Redesigning a minibinder for a Microlunatus pyridoxamine 5'-phosphate oxidase family protein

Let's begin with the surface our binder covers. Its middle is a patch of strands bearing isoleucines, a proline and a tyrosine, and around that lie helices and a loop with two adjacent arginines. It belongs to a pyridoxamine 5'-phosphate oxidase family protein from Microlunatus. Every structure and binding outcome we discuss is a computational prediction, not a measured result.

Here is the target: MDEHAAGPAGDRAETGDNRAETGEISVLTPDECWQFVDAATIGRVGFVADDAVQIIPVNYLVADGILIRTLPDGVIAAQAGQPVAFHVDYHDASGIGWSVLMHGPLLEVDAIELDRIDNPGRVLPWAGGRRDRFLRLQPTDITGRRVHRIRNT

And here is the starting binder, 89 residues long: SDYVVRLTFEDGSTIDIDVDDILFKYLKLEKFYTGSFLVDIEDDDGDEYDLFGSLKFDGNKLALHELYLEDDDDNYEKFDDVEVELVKK

Backbone model:
């Protein structure tokens, strides 16, 4: 006998049943958030600049926070010392999806700190090239959700 | 490795990413691997761009999850409809 969660006080009764199998959102624990983030590779930095919200995709590495390699004089580098948002998400063809949002200051990373980072590959954010400025988002909060496709069974 | 990941764009052009330049990590909660790459590319005018993306491998299928091209002003273009295959060099 399956128990179905009903919406609050039947406020969704107009869908025919208070369990009308819409997508279900599961709240991720912080540890689950970090597992998803650590296995993903592209995220988005959010900040305010020029009187508008900016959202810039970046390649990142999890290394005591979110390590980002960027242009020395680019728009992300201009946010050094400022609070930013960082967002990562993923989905597959079966409809399983998740998202993680974190906030925190974007901090400078010095050369000694860079040398301590375990780098399992040479292709990732700290490899040489045009984007040779490194910044770390030090999260003050992390939240995440997993969206499930509901099977009507 | 003797393999590359070949990206095939809508216009038929291709870019090959050496598998040795891809970082694969296992996502236990979803039971698949992610692959990450970043390469510098240069167009015919000498302008430089970063091509970066992510791959998914679930034991049978290799698929492209996201692909971006960024210039030196952090302007970007997202690519959809790019085919991916594993190709022996």
């Amino acid at each position: 006998m399956d128990e179905h969660a009903a919406g609050p006080a039947g406020d969704r009764a107009e869908t025919g049943d208070n369990r009308a199998e819409t997508g279900e959102i599961s709240v991720l624990t912080p540890d689950e958030c970090w597992q998803f983030v650590d296995a993903a590779t592209i995220g988005r930095v959010g900040f305010v600049a020029d009187d508008a919200v900016q959202i810039i995709p970046v390649n990142y590495l999890v290394a005591d926070g979110i390590l980002i390699r960027t242009l020395p004089d680019g728009v992300i580098a201009a946010q050094a010392g400022q609070p930013v948002a960082f967002h990562v998400d993923y989905h597959d063809a079966s409809g399983i999806g998740w998202s993680v949002l974190m906030h925190g200051p974007l901090l400078e990373v010095d050369a000694i700190e860079l040398d301590r980072i375990d780098n399992p590959g040479r292709v990732l954010p700290w490899a040489g090239g045009r984007r040779d400025r490194f910044l770390r988002l030090q999260p003050t909060d992390i939240t995440g959700r997993r969206v499930h496709r509901i099977r009507n069974t | 490795s003797d393999y590359v990941v070949r990206l095939t764009f809508e216009d038929g052009s291709t870019i090959d990413i050496d598998v040795d330049d891809i970082l694969f990590k296992y996502l236990k909660l979803e039971k698949f691997y992610t692959g990450s790459f970043l390469v510098d590319i240069e167009d015919d005018d000498g302008d430089e761009y970063d091509l970066f993306g992510s791959l998914k491998f679930d034991g049978n299928k290799l698929a492209l999850h996201e692909l971006y091209l960024e210039d030196d002003d952090d302007n970007y273009e997202k690519f959809d409809d790019v085919e991916v295959e594993l190709v022996k060099k």

The binder lays a sheet across this surface. Its Phe52 and Tyr68 rest on the target's Ile42 and Pro57, while several of its acidic side chains pair with the target's Arg130 and Arg131. Each variant is compared with the best design so far, which we call the parent. The swaps come in groups, so any account of what one swap contributes is an inference.

1. We start with S54Y and D74V, which together are expected to hurt binding. In the binder's fifth strand, Ser54 lies against the target's Thr41 and Ile42, and tyrosine trades Ile42 for Ala40. In the seventh strand, Asp74 has a hydrogen bond to the backbone of target Val75 and a salt bridge to target Arg131. Valine can make neither and settles against the target's Ile56, probably a poor exchange. The starting design remains the parent.

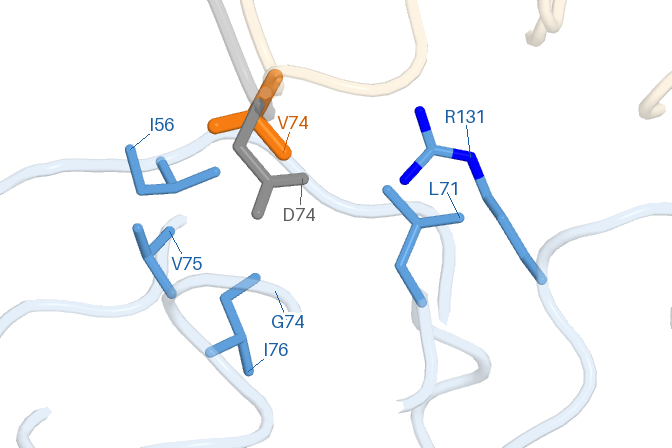
The D74V swap, with the old side chain in gray, the new one in orange, and target residues including Ile56, Val75 and Arg131 in blue. Only one of the repeated predictions is pictured each time, with dashes for its possible hydrogen bonds; the description keeps to bonds found in a majority of the models.

2. With Y49R and Y76K, we expect binding to be hurt badly. The parent's Tyr49 only grazes the target's Arg130, while its Tyr76, in the seventh strand, sits against target Pro57. The variant cannot be placed reliably, so we have no new contacts to read. Plausibly, lysine is a poor substitute for a ring against proline, and added positive charge is unwelcome near the target's arginines. We keep neither swap.

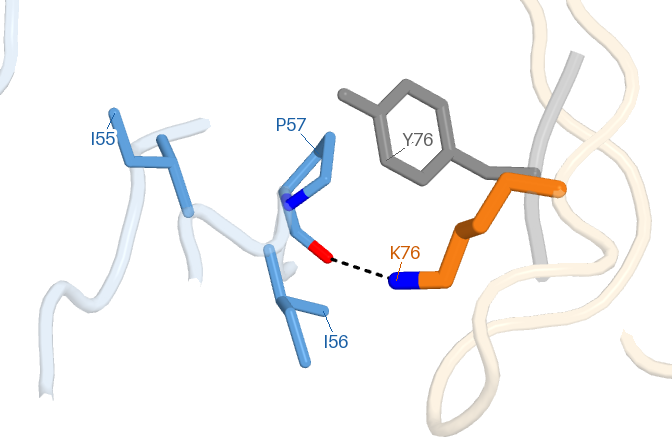
Y76K beside the target's Ile55, Ile56 and Pro57.

3. Next come D74E and Y76W, a pair expected to help. One carbon longer than aspartate, the binder's Glu74 hydrogen-bonds to the target's Thr70 and to the backbone of Val75 and Ile76, and nestles against Leu71 and Gly74. That reach seems to repay the lost salt bridge to target Arg131. The binder's Trp76 keeps the contact with target Pro57, spreads onto Ile56 and hydrogen-bonds to the backbone of Ile55, as suits a broad ring with an NH donor. Both swaps enter the new parent.

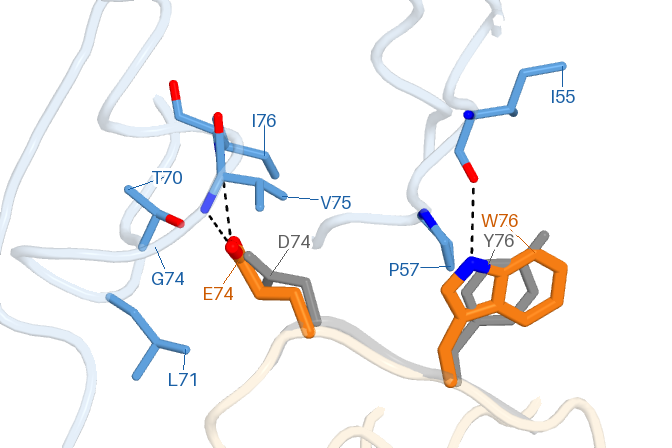
D74E and Y76W among the target's Ile55, Pro57, Thr70, Val75 and Ile76.

4. Combining S54E with E70F is expected to hurt. The binder's Glu54 adds hydrogen bonds to target Thr41. In the sixth strand, Phe70 gains contact with the target's Ile56 and Pro57 but gives up glutamate's salt bridge to Arg131. Meanwhile, the binder's Tyr49 loses a backbone hydrogen bond to target Arg130, and its Glu74 loses the bond to target Val75. The polar losses appear to outweigh the gains, and the parent stands.

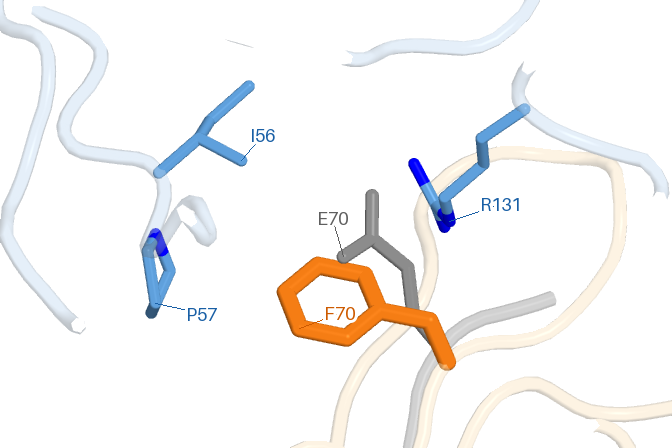
E70F with the target's Ile56, Pro57 and Arg131.

5. Now take G35N and Y68F, which we expect to hurt binding. Binder position 35 hardly engages the target before or after, though asparagine may fit the sheet differently from glycine. In the sixth strand, Tyr68 covers the target's Ile42 and Pro57, whereas Phe68 keeps only Pro57, and the binder's Glu66 also slips off Ile42. The hydroxyl may help seat this strand, but we cannot separate the two swaps. Both are dropped.

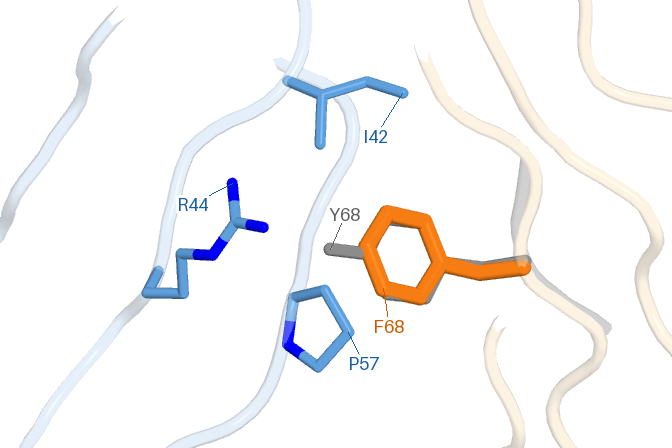
Y68F next to the target's Ile42, Arg44 and Pro57.

6. The variant carrying D50Y and Y68T is expected to hurt binding severely. In the parent, Asp50 of the fifth strand forms salt bridges with the target's Arg130 and Arg131, and Tyr68 covers the central hydrophobic patch. No dependable arrangement emerges for the variant. A bulky tyrosine may crowd the arginines, and threonine is probably too short to replace a ring. We stay with the parent.

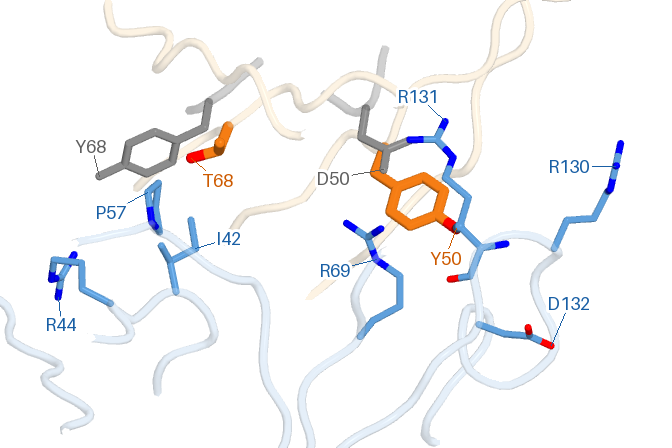
D50Y and Y68T, with target residues including Ile42, Pro57, Arg130 and Arg131.

7. Taken together, L23E, L29D and W76F are expected to hurt. The binder's Leu23, in the third strand, leans on target Arg122, while glutamate only skims nearby residues. Its loop residue Leu29 touches the target's Gln35, Phe36 and Arg146, while aspartate holds none of them, and its neighbours let go too. Phe76 still covers target Ile56 and Pro57 but has no donor for the Ile55 backbone. Any of these losses could matter, and the parent is unchanged.

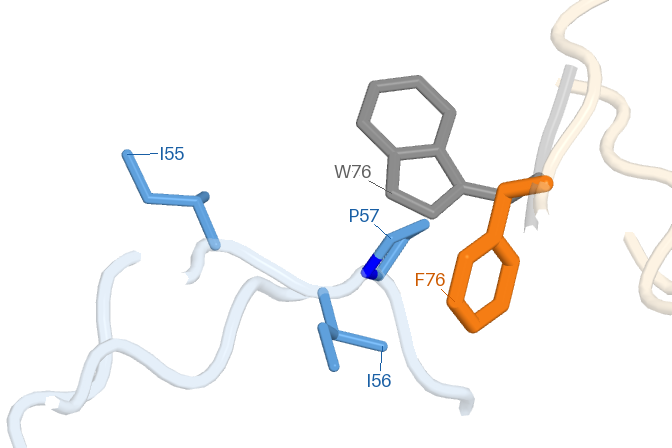
W76F alongside the target's Ile55, Ile56 and Pro57.

8. Here we have L29N and D50S, and they are expected to help. The binder's Ser50 replaces salt bridges with hydrogen bonds to the target's Arg130 and Arg131. Its Asp40 now engages Arg130 through both charge and backbone, and its Leu23 reaches target Pro125. Perhaps a small neutral residue relieves a crowded cluster of acids. Asn29 sheds the same loop contacts that aspartate did, so that loss can apparently be tolerated. This variant becomes the parent.

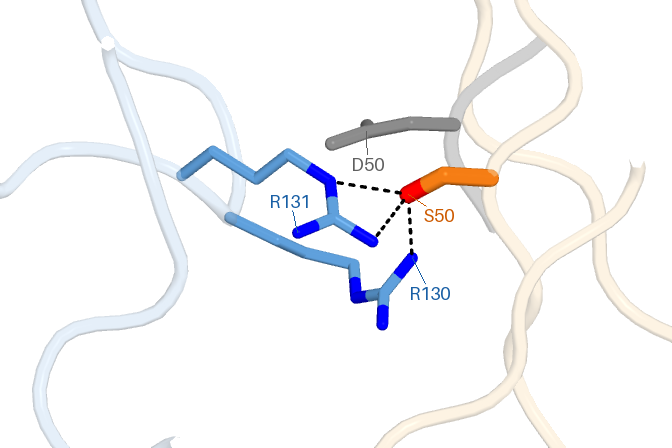
D50S facing the target's Arg130 and Arg131.

9. The trio L27D, E30F and K31G is expected to help. The binder's loop residue Glu30 has no lasting partner in the parent, but Phe30 lies against the target's Tyr90 and Trp98, natural company for an aromatic ring. Asp27 touches target Ala39 as leucine did, and binder position 31 stays out of contact. Nearby, the binder's Asn29 meets target Phe36, its Phe32 meets target Tyr90, and its Lys25 trades a salt bridge with target Asp38 for a hydrogen bond to the Ala40 backbone. The aromatic cluster is a likely contributor, though glycine may also ease the turn. We carry all three forward.

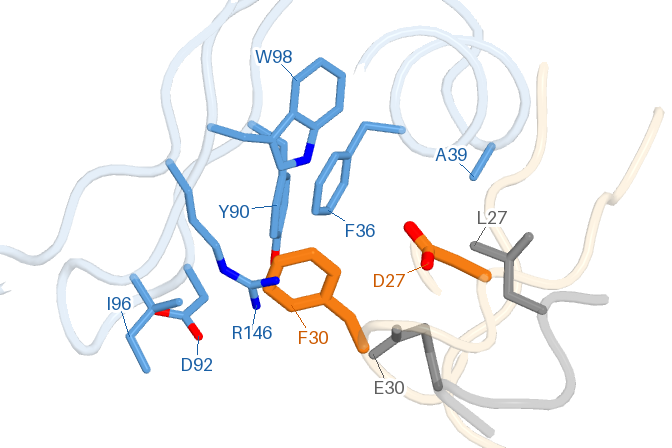
E30F and L27D near the target's Phe36, Ala39, Tyr90 and Trp98, with the old binder laid onto the new pose.

10. For F32N and Y49V, the expected effect is about neutral. Asn32, in the binder's fourth strand, gives up the contact with target Tyr90. Val49 loses a backbone hydrogen bond to target Arg130, on which the binder's Asp40 also loosens. In return, its Thr34 bonds to the backbone of target Ala39 and its Ser54 touches target Ile42. These changes may simply cancel, and we retain the parent.

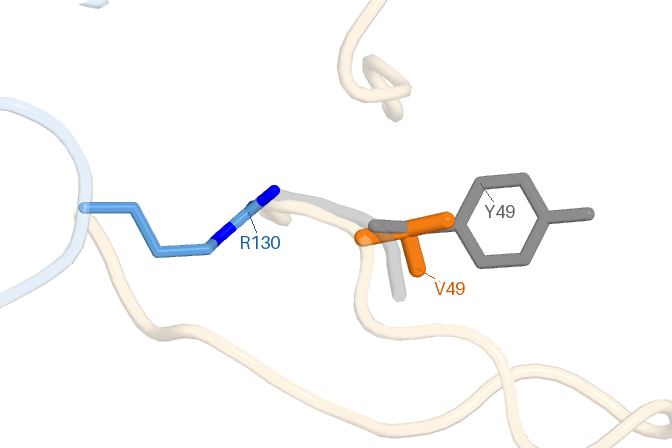
Y49V beside the target's Arg130.

11. Bringing in S36R, L38F and Y68R is expected to hurt a great deal. In the parent's fourth strand, Ser36 touches target Thr41 and hydrogen-bonds to Asn59, while Leu38 fits against target Trp126 and Arg131. The variant has no trustworthy position on the target. Two long, charged side chains probably fit poorly in the middle of the interface, especially when one replaces the binder's Tyr68. None of these swaps survives.

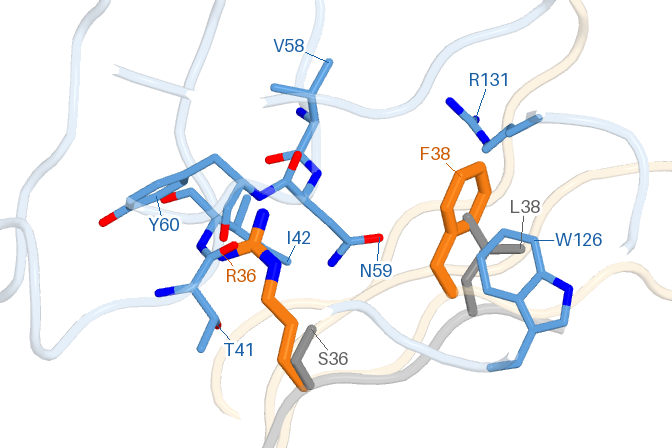
S36R and L38F near the target's Thr41, Asn59, Trp126 and Arg131, with the variant laid onto the parent's pose.

12. What about T34E with E74P? The pair is expected to hurt badly. The binder's Glu34 adds hydrogen bonds to target Thr41, which threonine merely touches. But Pro74 loses all of glutamate's hydrogen bonds and keeps only a contact with target Val75. The binder's Ser36 also loses its bond to target Asn59, and its Asp40 the salt bridge to target Arg130. As with valine earlier, removing the carboxylate at binder position 74 looks costly. The parent stays.

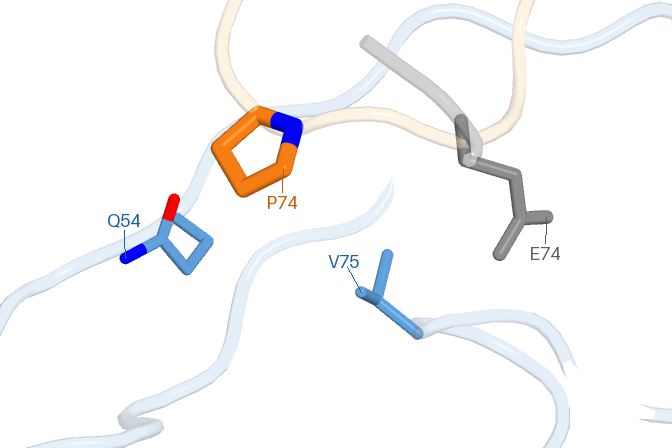
E74P with the target's Gln54 and Val75, the old binder laid onto the new pose.

13. We expect L38S and A63S to make little difference. The binder's Ser38 still touches target Trp126 and exchanges Arg131 for Leu124. Position 63, in its sixth strand, has no persistent contact either way. The binder's Ser50 loses a hydrogen bond to target Arg130 and its Lys56 leaves target Tyr90, seemingly at little net cost. Leucine does not look essential here, but with no gain we keep the parent.

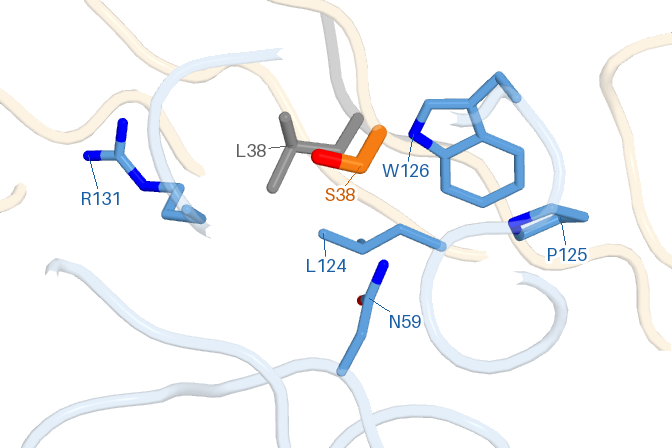
L38S among the target's Leu124, Pro125, Trp126 and Arg131.

14. As a set, F30L, F37Q and D40G are expected to hurt substantially. The binder's Leu30 reaches target Tyr90 but no longer Trp98. Its position 37 is peripheral with either side chain. Gly40, in the fourth strand, surrenders aspartate's whole hold on target Arg130, and the binder's Lys25 and Tyr49 lose hydrogen bonds as well. Weakening two separate patches at once may explain the size of the drop. We discard the set.

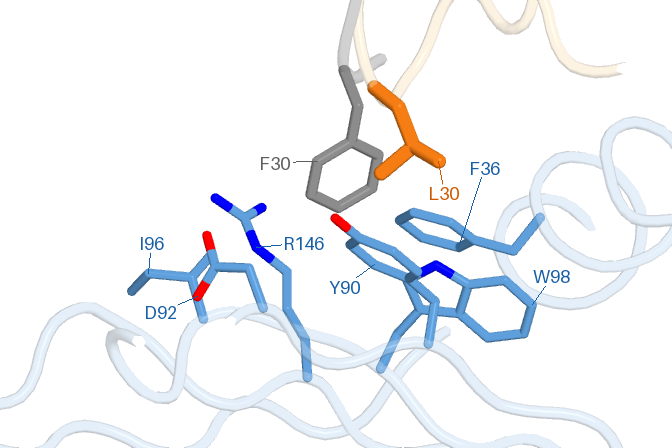
F30L with target residues including Tyr90, Ile96 and Trp98.

15. Swapping in N29K, G53I and K56A is expected to hurt sharply. In the parent, Asn29 touches target Phe36, Lys56 touches target Tyr90, and Gly53 just brushes target Ile42 and Asn59. The model finds no convincing placement for the variant, so the contacts cannot tell us why. One possibility is that isoleucine, next to the binder's central Phe52, needs room that glycine does not. The parent is kept.

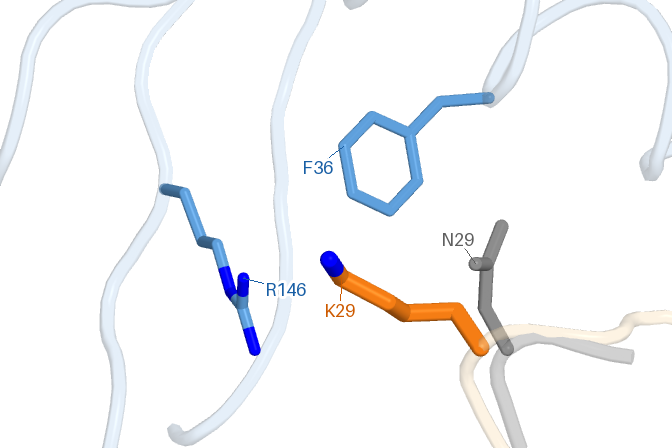
N29K near the target's Phe36 and Arg146.

Our best design is therefore variant 9, carrying L27D, L29N, E30F, K31G, D50S, D74E and Y76W. It is predicted to bind far better than the start, and its interface is modelled with confidence.

Here is its sequence: SDYVVRLTFEDGSTIDIDVDDILFKYDKNFGFYTGSFLVDIEDDDGDEYSLFGSLKFDGNKLALHELYLEDDDENWEKFDDVEVELVKK

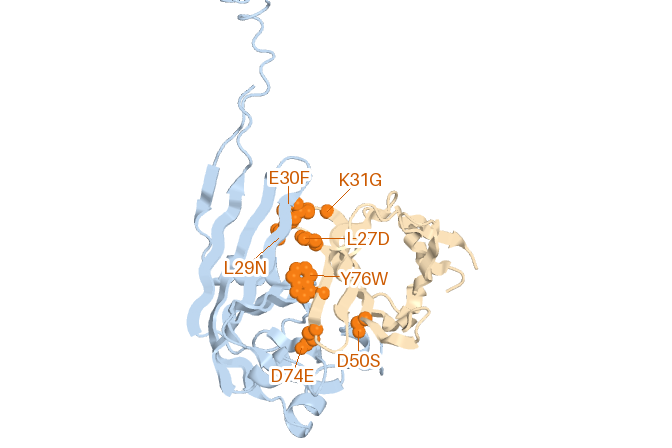
The whole final complex, with the target in pale blue, the binder in pale orange, and the side chains that differ from the start as orange spheres.

So what does this target want? The predictions favor aromatic rings over its hydrophobic patches. The binder's Phe52, never varied here, and Tyr68 cover the target's Ile42 and Pro57. Its Trp76 lies on target Ile56 and Pro57 while bonding to the Ile55 backbone, and its Phe30 joins target Tyr90 and Trp98.

Around those rings, the predictions favor well-placed polar groups. Glutamate at binder position 74 reaches the target's Thr70 and the backbone of Val75 and Ile76. Acids at binder positions 40, 48, 70 and 72 meet the target's Arg130 and Arg131, with a neutral serine among them at 50. Another serine, at binder position 36, bonds to target Asn59. Binder positions 32, 38, 49 and 63 appear more forgiving, at least for the swaps in the two neutral variants.

Remembering that no swap is tested alone, we can say the predictions argue against nonpolar residues at binder position 74, against replacing its Tyr68, Trp76 or Asp40, and against adding bulk or positive charge in the middle of the sheet. New contacts are not expected to help by default, particularly when existing hydrogen bonds and salt bridges are lost along the way.